Researcher: What surface of the target does this binder cover?

Modeller: A mostly helical face of Avd, a diversity-generating retroelement protein from Aliarcobacter, where hydrophobic side chains lie among charged and polar ones. The binder is a 77-residue minibinder with two helices. Nothing here has been assayed, so the structures and all effects on binding are a model's predictions.

Researcher: The target sequence, possibly just one domain of the protein, is: MENRYFLIEKKIKDLISYINIYSKHLPKHEKYVLGEKLRRLSYEILELAITVNKKVFKKTDLTQLNIKHEILRQLVEVSYDLGYVDKVQRYHHLSLLIDELGKMIGSWIKKLPKSGEN

The binder starts as: SAREAHKQRVLRKLSRFENEAKENLAAFQQLRDDLIAGGAKSADDKAELKSVKGMIAELKEVIEAAKSLKAKARELL

Co-folded model of the target and the binder:
């Protein structure tokens, strides 16, 4: 019986771990440009999720979390579209983790009070 | 050609990505300005202002990344 935050935190940590693997298989130059951006963004997502979990009033931080997640999804998709992925299974696995996190963030947003009240 | 169609699809995706980042940037810049106009005196207001400024910086970096990736798409595809 885990609360919503625990599930989200675990998913983000799984995402961070896999992004490190994914980035190692990007073209050499992109490891230090796109790969670095993916890694930094994934850590920022974790930091923001921790902040949201600790606050009484969460709407602005959840909006930022949702936007950073969408940016991550788009950058990963573009890495595939540009042909940077030598094994499609790596893209599919990362894409699955991102999609699962997106559903969890969406559920978290839906549970906010309609009027901004806790 | 199929190759040219793929290239144009990727460029359109990147342009939409760039435009969404610009729209989010404008929204966060307005929020920053509203927070400043309101005085930003409480600890909660100051923390929100700091967070909003951080998001503005991130969105500016995302816009530049989108431009760079569009250049890469033109080169590689």
């Amino acid at each position: 019986m885990e609360n919503r935050y625990f599930l989200i935190e675990k998913k983000i940590k799984d995402l961070i771990s896999y992004i490190n693997i994914y980035s190692k298989h990007l073209p050499k130059h992109e490891k230090y440009v796109l790969g670095e951006k993916l890694r930094r963004l994934s850590y920022e997502i974790l930091e923001l999720a921790i902040t949201v979990n600790k606050k009484v009033f969460k709407k602005t931080d959840l909006t930022q979390l949702n936007i950073k997640h969408e940016i991550l999804r788009q950058l990963v998709e573009v890495s595939y579209d540009l042909g940077y992925v030598d094994k499609v299974q790596r893209y599919h696995h990362l894409s699955l983790l991102i999609d699962e996190l997106g559903k969890m963030i969406g559920s978290w947003i839906k549970k906010l009070p309609k009027s901004g009240e806790n | 050609s199929a190759r040219e169609a793929h290239k144009q699809r990727v460029l359109r995706k990147l342009s939409r990505f760039e435009n969404e980042a610009k729209e989010n940037l404008a929204a966060f810049q307005q929020l920053r300005d509203d927070l400043i106009a309101g005085g930003a005196k409480s600890a909660d207001d100051k923390a929100e202002l700091k967070s909003v400024k951080g998001m503005i910086a991130e969105l500016k970096e995302v816009i530049e990344a989108a431009k760079s990736l569009k250049a890469k798409a033109r080169e590689l595809l």

Each step is compared with the incumbent, the best design so far. What does H6Y do in the binder's first helix?

Modeller: It is predicted to impair binding. Binder H6 hydrogen-bonds to the backbone of target D81. Tyrosine keeps that bond and also rests against D81, so the contacts don't explain the setback. The starting design remains the incumbent.

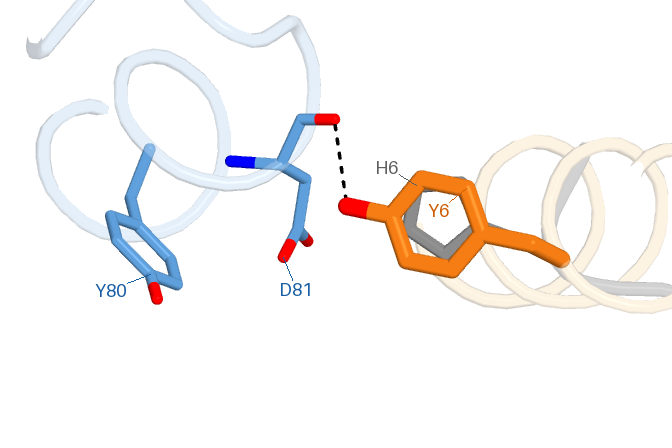
H6Y beside target Y80 and D81, with the old side chain gray, the new one orange and target residues blue. Only one of the repeated predictions is pictured each time, with dashes for its possible hydrogen bonds; a bond that most other predictions lack is treated as absent in the text.

Researcher: And L31M, farther along that helix?

Modeller: Predicted binding is improved. The leucine only grazes target T60, and the more flexible methionine has no lasting contact with the target, so the interface offers no clear reason. L31M is carried forward.

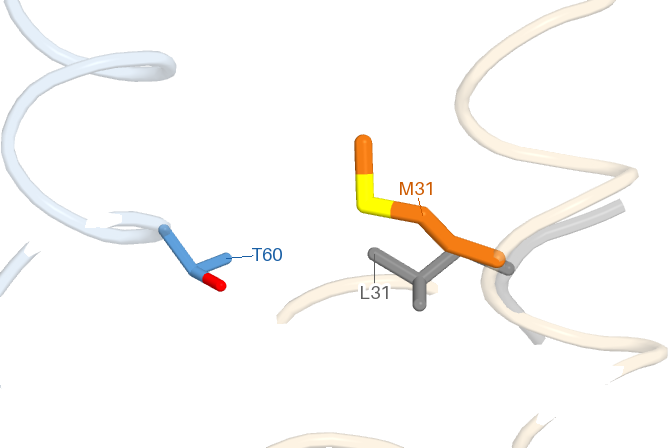
L31M near target T60.

Researcher: What about V62M in the second helix?

Modeller: It is predicted to destabilize the complex greatly. Both side chains sit against target I71, and the variant even gains salt bridges elsewhere, from binder E58 to target R40 and K68 and from binder K72 to target E30. Perhaps compact, branched valine fits this spot better than a long chain. V62 stays.

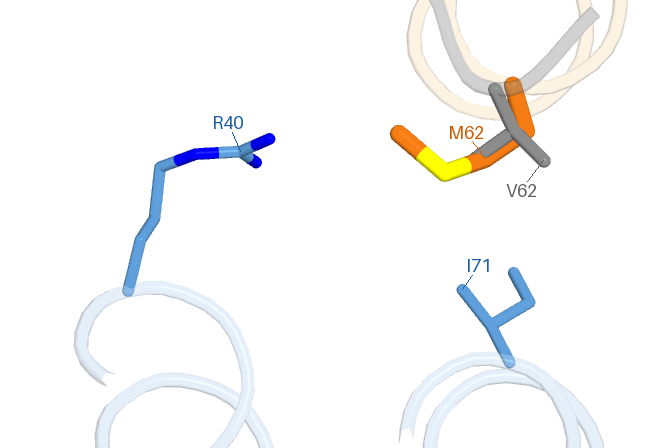
V62M with target R40 and I71.

Researcher: How does K13E/V52I/L59M fare?

Modeller: Predicted binding is sharply reduced. Binder K13 forms salt bridges with target E77 and D81, which glutamate gives up. Binder I52 loses valine's faint touch on target Q64, and M59 settles against target I67 as binder N24 leaves it. Putting a negative charge by an acidic patch is a likely cause, though this step doesn't isolate it.

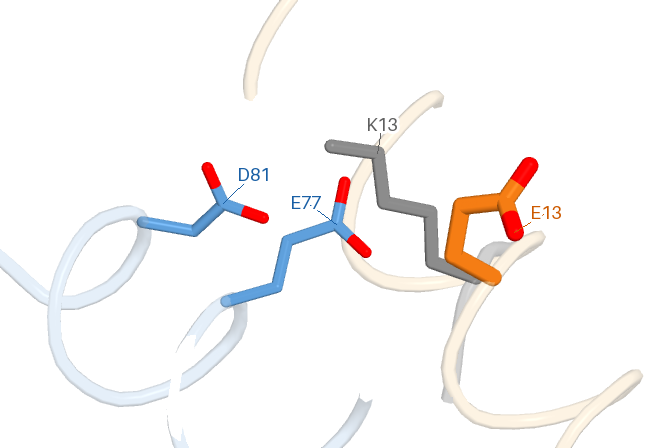
K13E beside target E77 and D81.

Researcher: What happens with H6T/F28M/E58R?

Modeller: The set is predicted to be very harmful. In the incumbent, binder H6 bonds to the backbone of target D81, F28 covers target Q64 and I67, and E58 lies near the similarly charged target E44. Arginine might seem a good partner for E44, but the variant can't be placed reliably on the target, so its contacts are unknown.

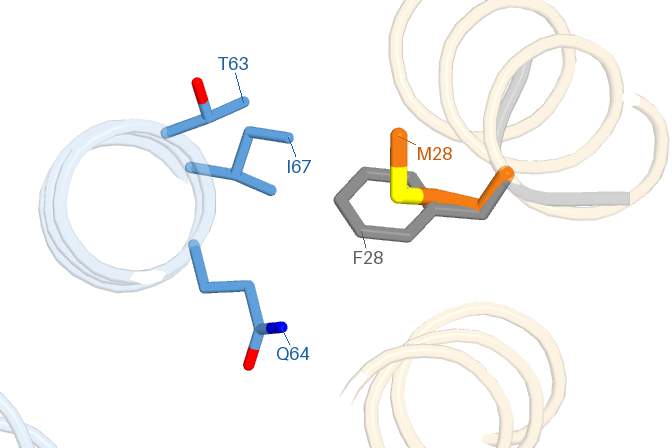
F28M overlaid on the earlier design's pose, with target T63, Q64 and I67.

Researcher: And M55F/A65L/L69F, all in the second helix?

Modeller: Together they are predicted to stabilize the complex. Binder F55 keeps methionine's contacts with target Q64, I67 and K68. Where A65 scarcely reaches target K37, leucine lies against both K37 and L75. L69 meets target V78, while phenylalanine also reaches target L34, L75 and L82. Elsewhere, binder E58 gains salt bridges to target K37 and K68, though binder H6 and L77 lose some packing. The larger side chains plausibly bury more hydrophobic surface, but no single edit can take the credit. All three join L31M in the incumbent.

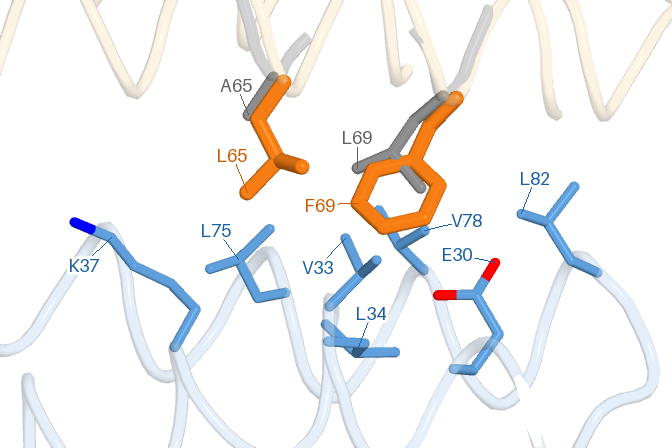
L69F and A65L among target L34, K37, L75, V78 and L82.

Researcher: What does V10S/F17N/E58N do?

Modeller: It is predicted to impair binding severely, and no dependable bound arrangement emerges. The incumbent has V10 against target D81, F17 across target I71, Q74 and L75, and E58 paired with target K37 and K68. Small, neutral polar replacements probably sacrifice both nonpolar packing and charge pairing.

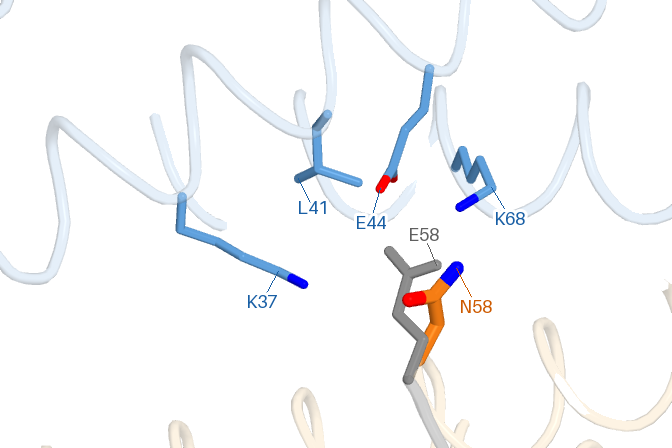
E58N overlaid on the earlier design's pose, with target K37, L41, E44 and K68.

Researcher: How about F69W alone?

Modeller: Predicted binding is greatly reduced. Tryptophan keeps phenylalanine's partners and adds target S79 and Y84, while binder L76 loses its contact with Y84. The bulkier ring may crowd this end of the interface; touching more residues need not mean fitting better. F69 stays.

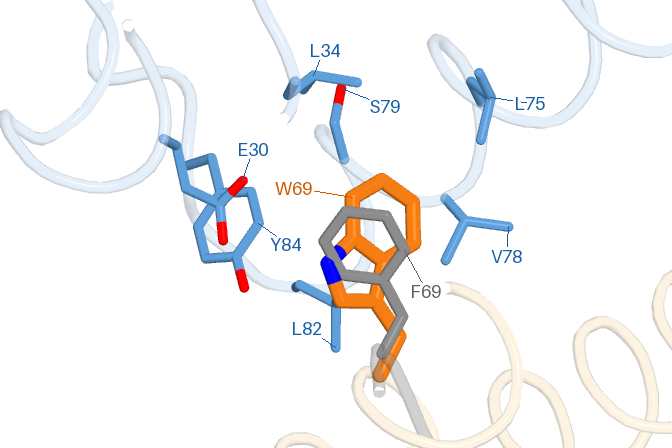
F69W among target L34, L75, V78, S79, L82 and Y84.

Researcher: And the same exchange in the first helix, F28W?

Modeller: It is predicted to be harmless, with no real gain. Both rings contact target T63 and Q64, and tryptophan trades target I67 for T60. This site seems to have room for a larger ring, but the incumbent keeps F28.

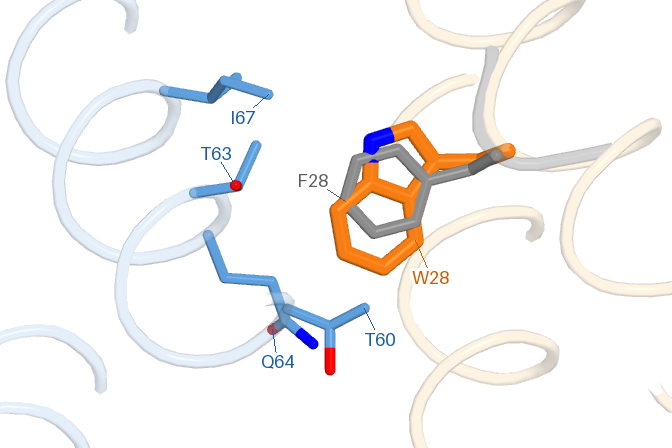
F28W with target T60, T63, Q64 and I67.

Researcher: What comes of E58Q?

Modeller: Predicted binding is essentially unchanged. Binder E58 forms salt bridges with target K37 and K68 but sits close to the acidic target E44. Neutral glutamine instead hydrogen-bonds to E44 and K68. Lost attraction and relieved repulsion may roughly cancel, and E58 is retained.

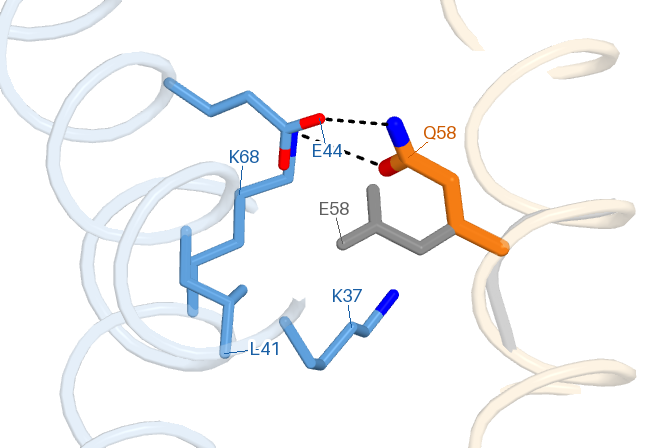
E58Q among target K37, L41, E44 and K68.

Researcher: And L76I, near the binder's C-terminus?

Modeller: The edit is predicted to be harmless. Leucine rests on target Y84, whereas isoleucine only brushes target L82 and Y84. New packing of binder M31 on target T60 and binder L77 on target L82 may compensate. The incumbent is unchanged.

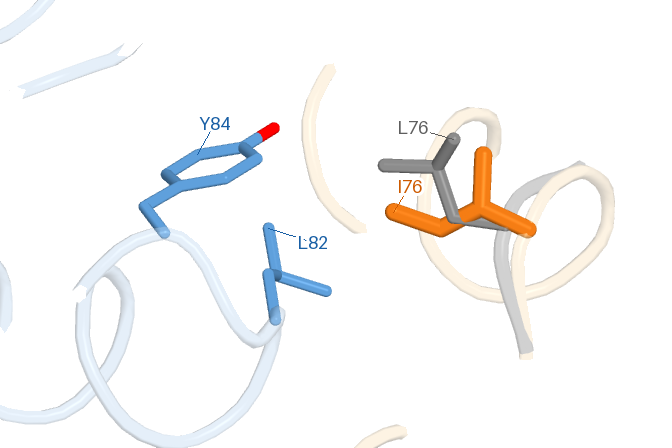
L76I near target L82 and Y84.

Researcher: What does V10K do?

Modeller: It is predicted to destabilize the complex. Like valine, lysine lies against target D81, and it adds a hydrogen bond to that residue's backbone, but no salt bridge. Meanwhile binder H6 loses its own bond to that backbone, and binder L76 leaves target Y84. The lysine may simply displace an existing interaction without profiting from its charge.

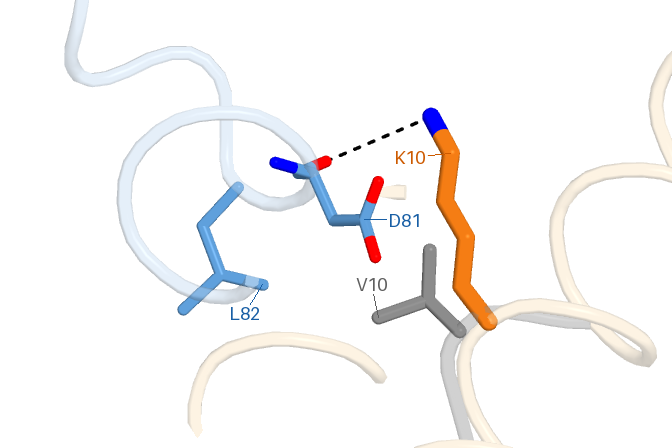
V10K beside target D81 and L82.

Researcher: How does R9N/L14P/D44R turn out?

Modeller: It is predicted to be very harmful. Binder R44 picks up target F57, where aspartate only skims target K58. But N9 loses a light touch on target D81, P14 loses leucine's packing on target V78, and the salt bridge from binder E61 to target R40 disappears. Proline lacks the backbone hydrogen that a helix relies on, making it a natural suspect, though the edits can't be separated.

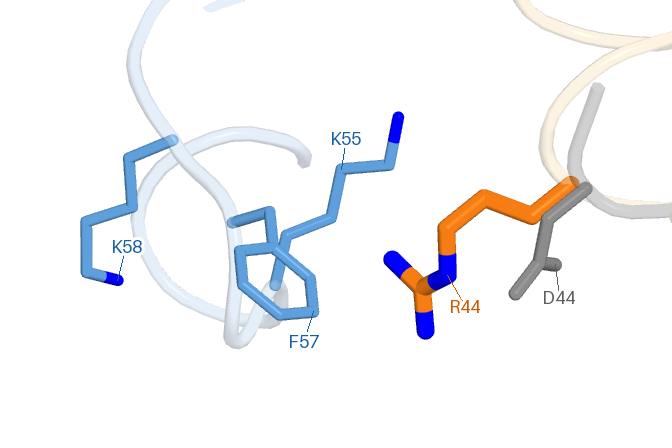
D44R with target K55, F57 and K58.

Researcher: What about F17H/F69A/K72E?

Modeller: Predicted binding is steeply reduced, and the binder's placement becomes uncertain. In the incumbent, F17 and F69 cover the hydrophobic stretch around target I71, L75 and V78, and K72 pairs with target E30. A more polar ring, a tiny side chain and a reversed charge could each undermine those interactions.

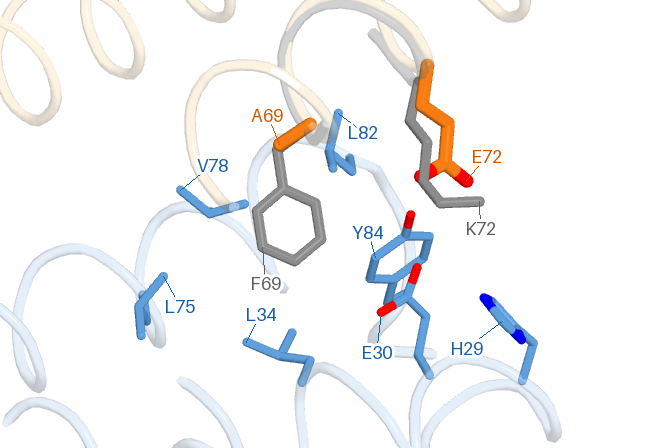
F69A and K72E overlaid on the earlier design's pose, with target E30, L34, L75, V78 and L82.

Researcher: And V10I/L59V/L77W?

Modeller: This step is predicted to impair binding. Binder I10 still meets target D81, V59 loses leucine's marginal contact with target I67 and I71, and the terminal W77 only grazes D81. Elsewhere, binder H6 loses its hydrogen bond, K13 its packing on target E77, and F69 its contact with target L75. These indirect losses may matter more than the local changes.

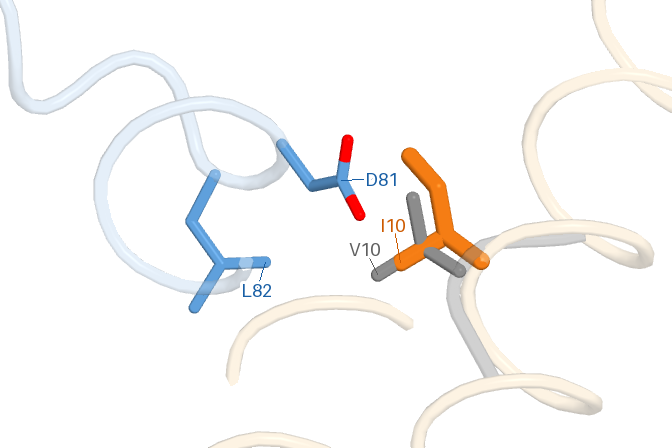
V10I next to target D81 and L82.

Researcher: What is predicted for F28Y/V62A/L77F?

Modeller: It is predicted to destabilize the complex substantially. Binder Y28 holds target Q64 and I67 but lets go of T63, and A62 hardly reaches target I71, which valine packs against. Binder F77 makes firmer contact with target L82 than leucine does. A gap over I71 could contribute, consistent with position 62 favoring valine's size.

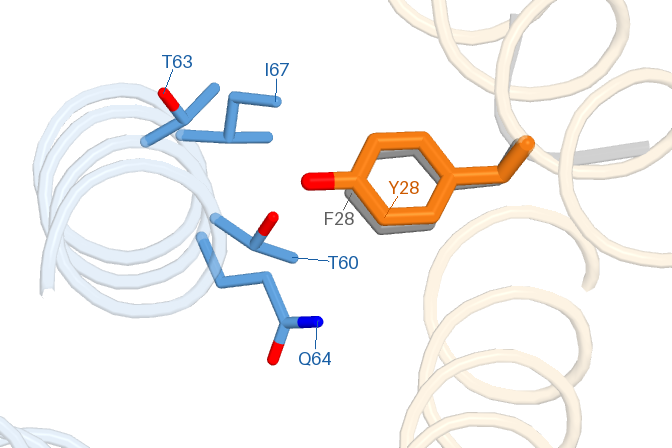
F28Y with target T60, T63, Q64 and I67.

Researcher: How about V52L/E58N/L59S?

Modeller: Predicted binding is much reduced. Binder L52 loses valine's contact with target T60, N58 replaces the salt bridges with a hydrogen bond to target K37, and S59 makes no stable contact. Binder S51 also loses its bond to target Q64. Since glutamine is tolerated at 58, charge loss alone seems an unlikely explanation; asparagine's shorter reach or the other edits may matter.

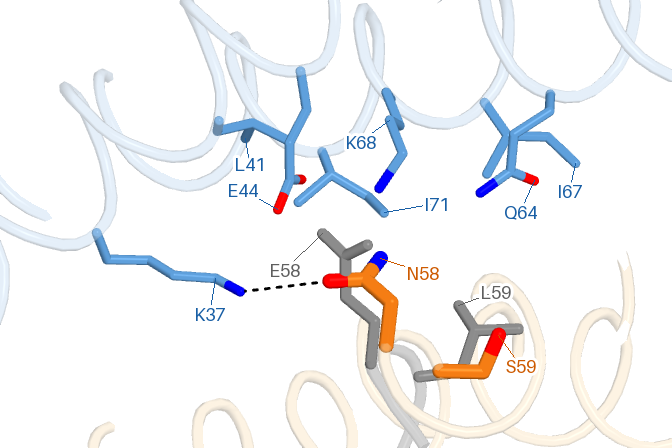
E58N and L59S with target K37, E44, I67, K68 and I71.

Researcher: And F28H/E61K/L65F?

Modeller: The combination is predicted to be strongly harmful. Binder H28 keeps target Q64 but loses T63 and I67. K61 forfeits glutamate's salt bridges to target K37 and R40, and may be repelled by them. Binder F65 keeps leucine's partners and adds target V33, though its own effect can't be judged here.

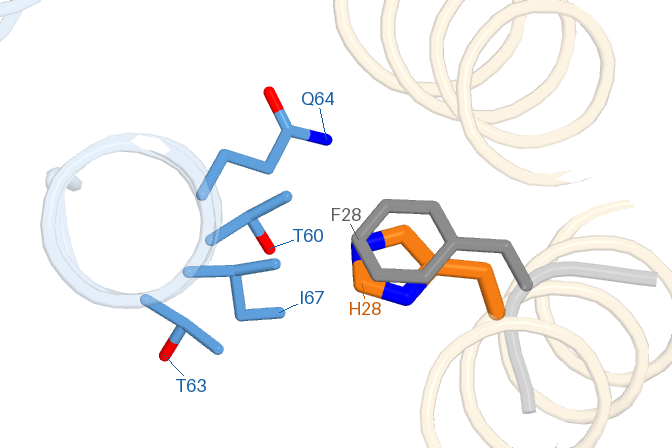
F28H with target T60, T63, Q64 and I67.

Researcher: Which design is best overall?

Modeller: The one carrying L31M/M55F/A65L/L69F. Its predicted binding is greatly improved over the start, and its interface is modelled with confidence.

Its sequence is: SAREAHKQRVLRKLSRFENEAKENLAAFQQMRDDLIAGGAKSADDKAELKSVKGFIAELKEVIELAKSFKAKARELL

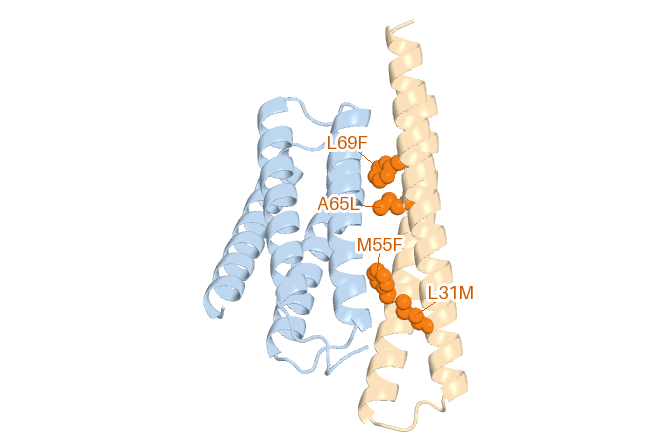
The whole final complex, with the target pale blue, the binder pale orange and the side chains changed by L31M/M55F/A65L/L69F as orange spheres.

Researcher: So what does this target want from a binder?

Modeller: The predictions favor well-fitted hydrophobic cover over target I67, I71, L75, V78, L82 and L34. The binder's first helix supplies L14, F17 and a large aromatic at 28, either phenylalanine or tryptophan. The second supplies F55, a compact V62, L65 and F69, with the gain at 55, 65 and 69 shown only as a group.

Around that core, they favor complementary charges: binder K13 facing target E77 and D81, binder E61 facing target K37 and R40, and binder K72 facing target E30. Binder position 58, amid mixed charges, accepts glutamate or glutamine, and 76 accepts leucine or isoleucine. Binder H6 and V10 are preferred beside target D81, and binder M31 is favored for no evident reason.

The clearest things to avoid are methionine at 62 and tryptophan at 69, each predicted to be very harmful alone. Combined edits also argue against reversing the paired charges, putting proline in the first helix, and replacing core hydrophobic residues with small or polar ones.